Student: The target is adenosylmethionine decarboxylase from Pseudoalteromonas.

Target sequence: MNITSSEQQLINPLGQHIIVDIFDASNLTGEQHIEDMMVECANAANATILKTHIHPFETNGGVSGMIILAESHISIHTWPEFNFAAMDIFMCGNAQPQLCLPVIEKHFQPGKMLVNTLTRGGSVNEFGEFHPLLHNQLQATLKTA

Starting minibinder: SKPAVKEAFGRFVSQNVQYLQEENQPEFIRLLREFLDDLDAAKTEDERRAVYEKGKPKQAEFFARAKAELARQ

Predicted starting complex, target first:
């Protein structure tokens, strides 16, 4: 017995989902600027871009956008009237979604970012075996000031 | 390589994400920014290895503090 204890220490999430709320932000308009920021995020994370789509809104100048990746996706929706944006960053494989966070901070210069991270599905060991995570992970705990 | 260094750095983060809390996120993002900046400046494999070796103990110390802070709650 046994090689398996050292192998059990090689736990990699199947997918990692980062949900980001971006408050008191700037630079939240303009299709090209938002697309450039999202492309920089994908590159920082070691992700492979397959397709981008950014939709601008006439009413507030905001955008809704998505980058489809070989590793899953990045999405955004901006509310320039509230200086707020929401992003989904979901990546599997060898991509590292947390490396998007400094890029977001650089481009939007937020007063605050609220970041939540979930493991999606479970973990994969060094032999490629999937170990499902069969319980709730996200506990949204908000403290009053 | 840059991809391999990013992968190693990020997997340690993935194993410790349960210790991230609202109050320590700004320091965490700053740590990530420093890592990316250092890695972008690295031009050789020896330099990329040095970036990893510099960042690994900072990451470990950050999560050790984050874990200790959570335990006091």
């Amino acid at each position: 017995m046994n090689i398996t204890s050292s192998e059990q220490q090689l736990i990699n999430p199947l997918g990692q989902h980062i949900i980001v709320d971006i408050f008191d932000a700037s630079n939240l308009t303009g299709e090209q600027h938002i697309e450039d920021m999202m492309v920089e995020c994908a590159n920082a994370a070691n992700a492979t871009i397959l397709k981008t789509h950014i939709h601008p809104f006439e009413t507030n100048g905001g955008v809704s956008g998505m980058i489809i990746l070989a590793e899953s996706h990045i999405s955004i929706h901006t509310w320039p009237e509230f200086n707020f944006a929401a992003m989904d960053i979901f990546m599997c494989g060898n991509a590292q979604p947390q490396l998007c966070l400094p890029v977001i901070e650089k481009h939007f210069q937020p007063g605050k970012m609220l970041v939540n991270t979930l493991t999606r599905g479970g973990s994969v060991n060094e032999f490629g075996e999937f170990h499902p995570l069969l319980h709730n992970q996200l506990q949204a705990t908000l403290k009053t000031a | 390589s840059k991809p391999a260094v990013k992968e190693a750095f990020g997997r340690f983060v993935s194993q410790n994400v349960q210790y991230l809390q609202e109050e320590n996120q700004p320091e965490f993002i700053r740590l990530l920014r420093e890592f990316l900046d250092d890695l972008d400046a690295a031009k050789t494999e020896d330099e990329r290895r040095a970036v990893y070796e510099k960042g690994k103990p900072k990451q470990a110390e950050f999560f050790a503090r984050a874990k200790a802070e959570l335990a006091r709650q």

Tutor: All structures and binding outcomes here are computed predictions, not assay results.

Student: Is there any binding benefit from L32M in the binder?

Tutor: None, it's a large predicted liability. Leu32, on helix 2, rests against the target's Gln98, Leu101 and Pro102. Methionine is also hydrophobic but more flexible, and this mutant has no reliable binding pose to explain the loss. The starting design remains the current lead.

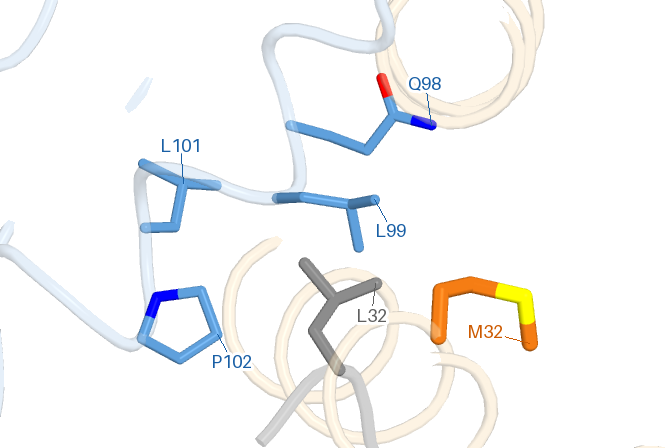
L32M overlaid on the earlier pose near target Gln98, Leu99, Leu101 and Pro102, with the old side chain gray, the new one orange and target residues blue. Throughout, dashed lines are the polar contacts of just the one model drawn; the description keeps to bonds found in a majority of the models.

Student: Can F28H be regarded as beneficial for engaging the target?

Tutor: Yes, it is predicted to help, and it becomes the current lead. Phe28, on helix 2, grazes target Gln98 and Leu101, while histidine grazes only Gln98. Elsewhere, binder Phe9 gains contact with target Leu99, and binder Leu32 loses target Leu101. A smaller, more polar ring may suit this peripheral spot.

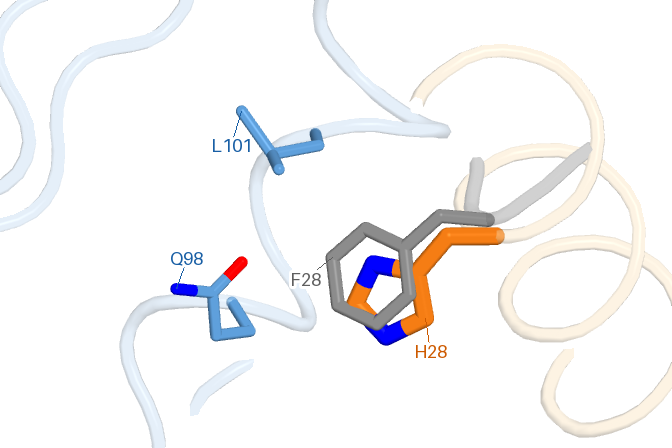
F28H beside target Gln98 and Leu101.

Student: How would you categorise K6H, E7L and L32K together?

Tutor: Strongly affinity-reducing, as modelled. In the current lead, Lys6 on helix 1 hydrogen-bonds to the backbone of target Asn43, Glu7 lies against target Asn94, and Leu32 meets target Gln98 and Pro102. The mutant cannot be placed with confidence. Burying a charge at 32 could be costly, but no mutation is isolated.

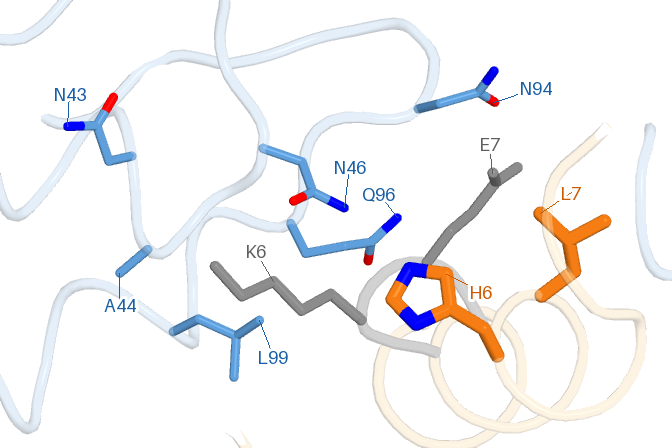
K6H and E7L overlaid on the earlier pose near target Asn43, Asn46, Asn94 and Leu99.

Student: Any benefit from E7T, E22Y and Q25V?

Tutor: None, the computed setback is large, and no dependable pose emerges. Besides altering binder Glu7, this removes the charge that pairs Glu22 with target Lys112 and shortens Gln25, which touches target Val115. Either helix 2 change might contribute.

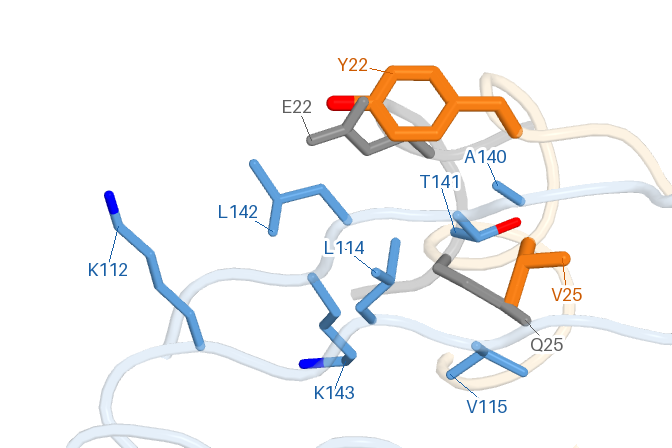
E22Y and Q25V with target Lys112, Leu114 and Val115.

Student: Are F9L, R11K and R33V beneficial together?

Tutor: No, they are predicted to be highly detrimental. On helix 1, Leu9 loses phenylalanine's contact with target Leu99, while Lys11 keeps the backbone hydrogen bond to target Gln96. On helix 2, Val33 still touches target Pro102 but gives up arginine's contact with Lys106 and salt bridge to Glu105. Lost packing and charge pairing may outweigh a new bridge from binder Lys67 to target Glu7.

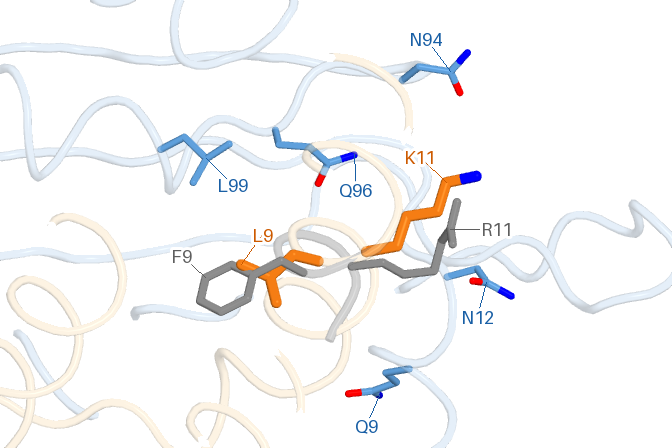
R11K and F9L with target Asn12, Asn94, Gln96 and Leu99.

Student: Does P3A enhance affinity, reduce it or leave it alone?

Tutor: It enhances predicted affinity and joins F28H in the current lead. Proline and alanine, early in helix 1, both hydrogen-bond to target Asn46 through their backbone, so the contacts don't explain the gain.

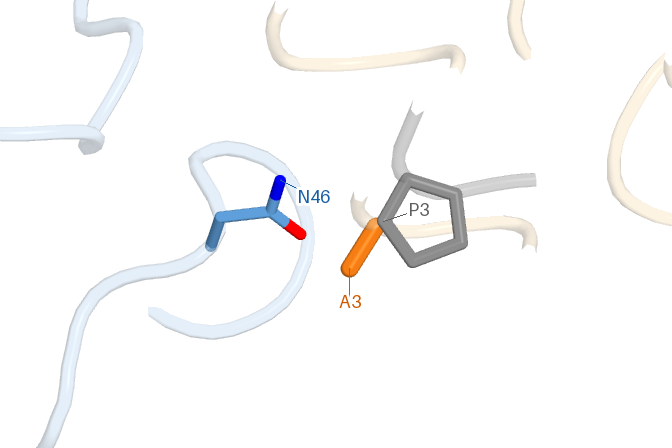
P3A beside target Asn46.

Student: Does binding gain anything from I29Y?

Tutor: No, it's a modelled liability. Ile29, on helix 2, nestles against target Leu101, Pro102 and Glu105. Tyrosine trades Pro102 for Met113, and the binder shifts. Its Gln25 gains a hydrogen bond to the backbone of target Met113 but leaves Val115, its Ala3 loses target Asn46, and its Glu22 loses target Leu114. The ring may be too bulky here.

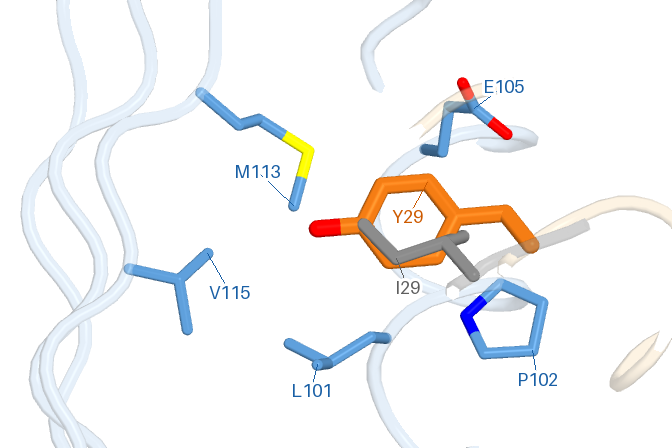
I29Y with target Leu101, Pro102, Glu105 and Met113.

Student: Can E23S, L32K and K67H be considered helpful?

Tutor: No, they are expected to be very harmful, and the binder's placement becomes uncertain. In the current lead, Glu23 on helix 2 only brushes target Lys143, while Lys67 on helix 3 pairs with target Glu7. Both mutants carrying L32K fare badly, which casts suspicion on that charge without isolating it.

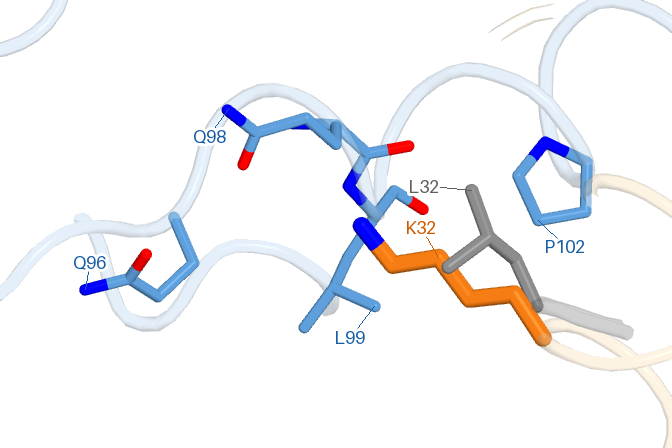
L32K overlaid on the earlier pose near target Gln96, Gln98, Leu99 and Pro102.

Student: Which category does H28N fall into?

Tutor: Sharply affinity-reducing, by prediction. His28 has no consistent target contact in the current lead, and the mutant lacks a trustworthy pose, so the cause is unclear.

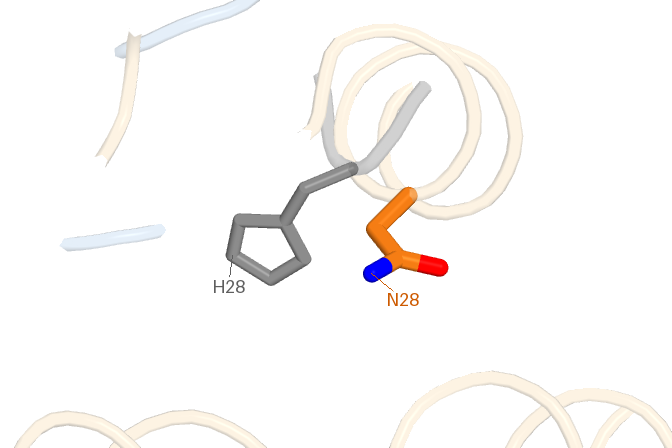
H28N overlaid on the earlier pose.

Student: Any benefit from L32M on the current lead?

Tutor: None, predicted binding is worse. Leucine touches target Gln98 and Pro102, and methionine adds Leu99 and Leu101. However, binder Lys6 loses its hydrogen bond to the backbone of target Ala44. Broader contact in one place need not improve the whole interface.

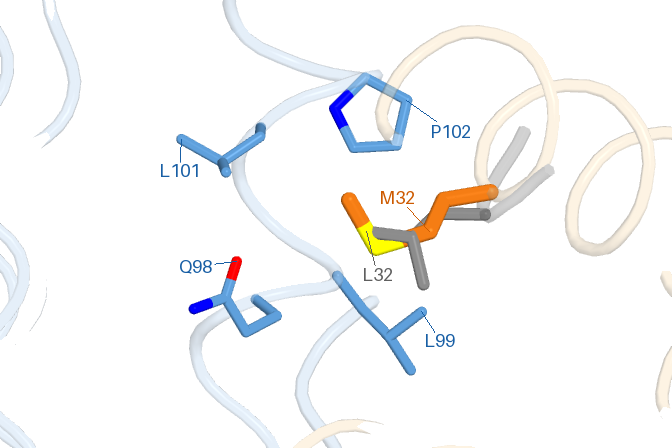
L32M with target Gln98, Leu99, Leu101 and Pro102.

Student: Do K6Y, R11K and L70F help engage the target?

Tutor: No, the modelled harm is large. Lys6 hydrogen-bonds to the target backbone at Asn43 and Ala44, whereas tyrosine keeps only the Ala44 bond. Lys11 loses arginine's bonds to target Asn94 and Gln96, and binder Ala3 loses target Asn46. Position 70, on helix 3, has no stable contact either way. The thinner hydrogen-bond network may be responsible.

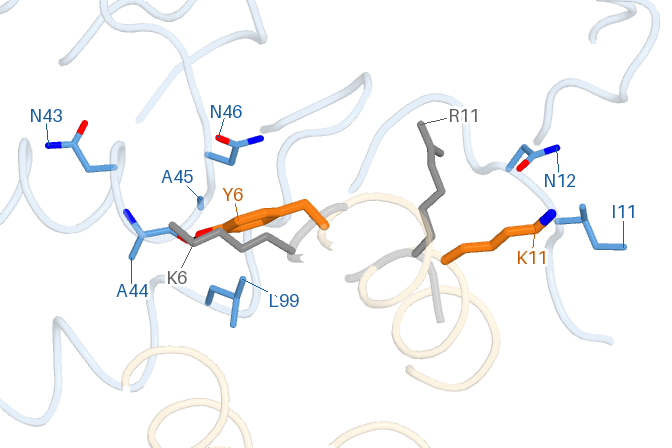
K6Y and R11K with target Asn12, Asn43, Ala44 and Asn46.

Student: How would you classify R11Q?

Tutor: Affinity-neutral in the predictions, so it isn't kept. Glutamine loses arginine's hydrogen bond to target Asn94 but retains the one from its own backbone to target Gln96. Arginine's charge therefore seems dispensable.

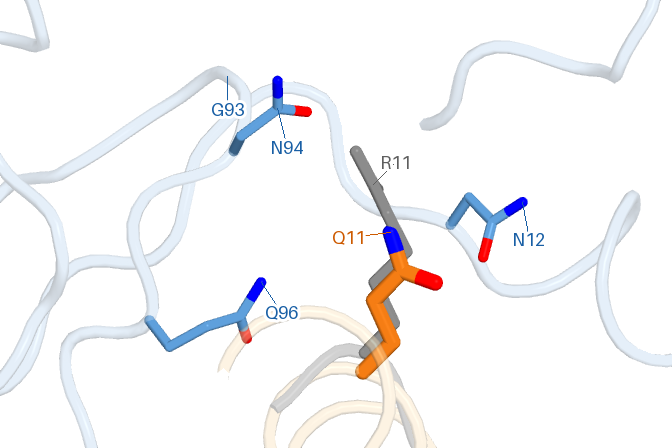
R11Q with target Asn12, Asn94 and Gln96.

Student: Any binding benefit from L70R?

Tutor: No predicted benefit, no harm, and the current lead stands. Neither side chain engages the target steadily, which may be why the added charge is tolerated.

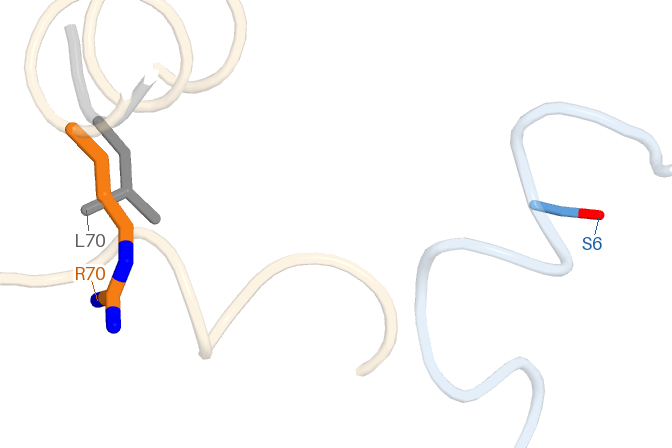
L70R with target Ser6.

Student: Can K67R be regarded as beneficial?

Tutor: No, it is computed to be inconsequential, and lysine stays. Arginine keeps the positive charge but loses the salt bridge to target Glu7, suggesting that this pairing contributes little.

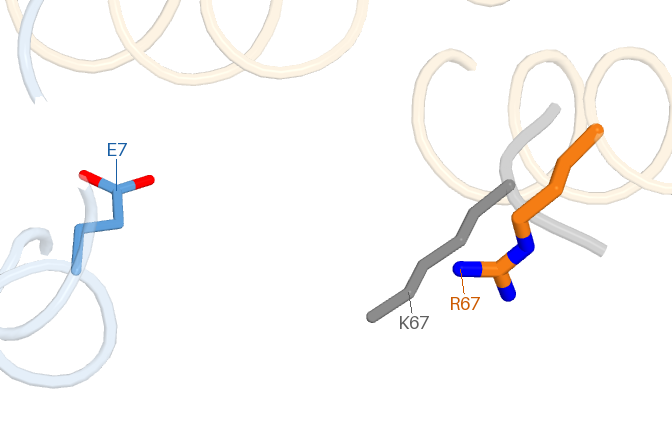
K67R with target Glu7.

Student: How would you categorise the binder mutation E7T alone?

Tutor: Affinity-neutral as modelled, and not carried forward. Glutamate lies against target Asn94, while threonine only skims Asn46, Asn94 and Gln96. This points toward E22Y or Q25V in the earlier triple mutant, although that one lacks P3A.

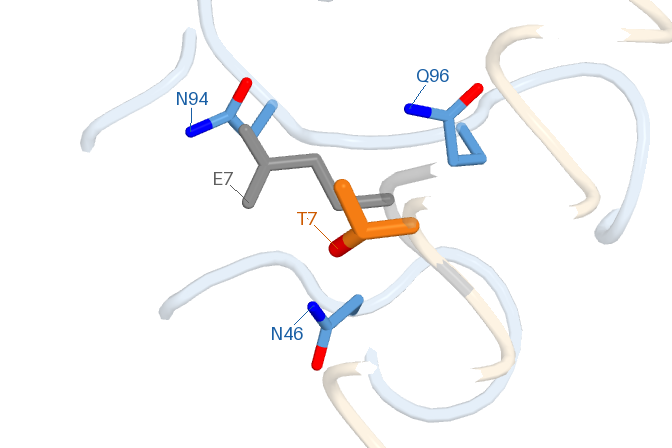
E7T with target Asn46, Asn94 and Gln96.

Student: Any benefit from combining H28N, L32M and R49Q?

Tutor: Yes, a predicted benefit, and this becomes the current lead. Met32 extends leucine's contacts with target Gln98 and Pro102 to Leu99 and Leu101, while binder Phe35 leaves target Leu99. Neither position 28 nor position 49, on helix 3, holds the target before or after. H28N and L32M each hurt alone, and R49Q is never tried alone, so the gain belongs to the combination. The contacts don't explain the reversal.

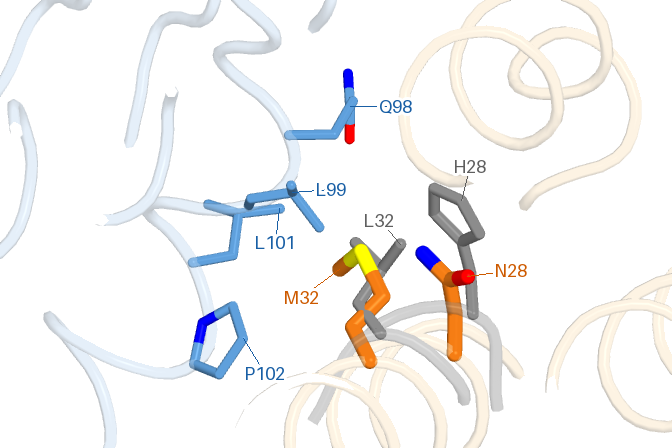
L32M and H28N with target Gln98, Leu99, Leu101 and Pro102.

Student: Which design is best overall?

Tutor: That one, which differs from the start by P3A, F28N, L32M and R49Q. Its predicted binding is far better than the starting design's, and its interface is modelled with confidence.

Final sequence: SKAAVKEAFGRFVSQNVQYLQEENQPENIRLMREFLDDLDAAKTEDERQAVYEKGKPKQAEFFARAKAELARQ

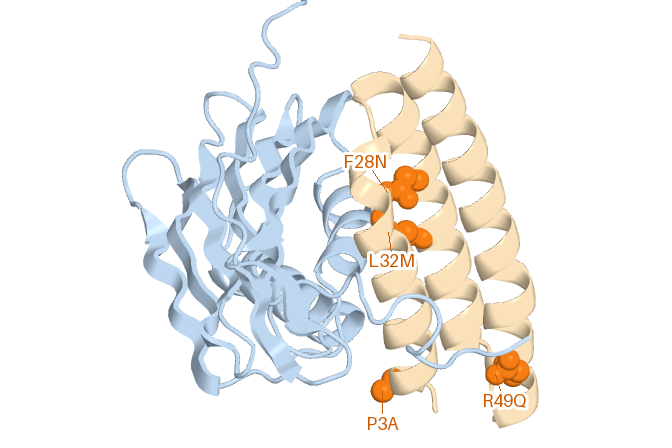
The whole final complex, with the target pale blue, the binder pale orange and side chains that differ from the start as orange spheres.

Student: What does this target want from a binder?

Tutor: The predictions favor hydrophobic side chains over the target helix bearing Gln98, Leu99, Leu101 and Pro102, supplied by binder Phe9, Val13, Val17, Ile29, Leu36 and residue 32. That position suits leucine, with methionine favored only alongside Asn28 and Gln49.

Around this patch, they favor alanine at binder position 3 and keeping the polar partners: Lys6 for target Asn43 and Asn46, acidic Glu22 for target Lys112, Gln25 beside target Val115, and long Arg33 over target Pro102 and Lys106. The evidence for those polar residues comes only from combined mutations. Binder positions 7, 11, 67 and 70 tolerate the single changes tried.

The predictions argue against tyrosine at 29 and, less certainly, lysine at 32 or a ring at 6. They also warn against judging a mutation apart from its companions.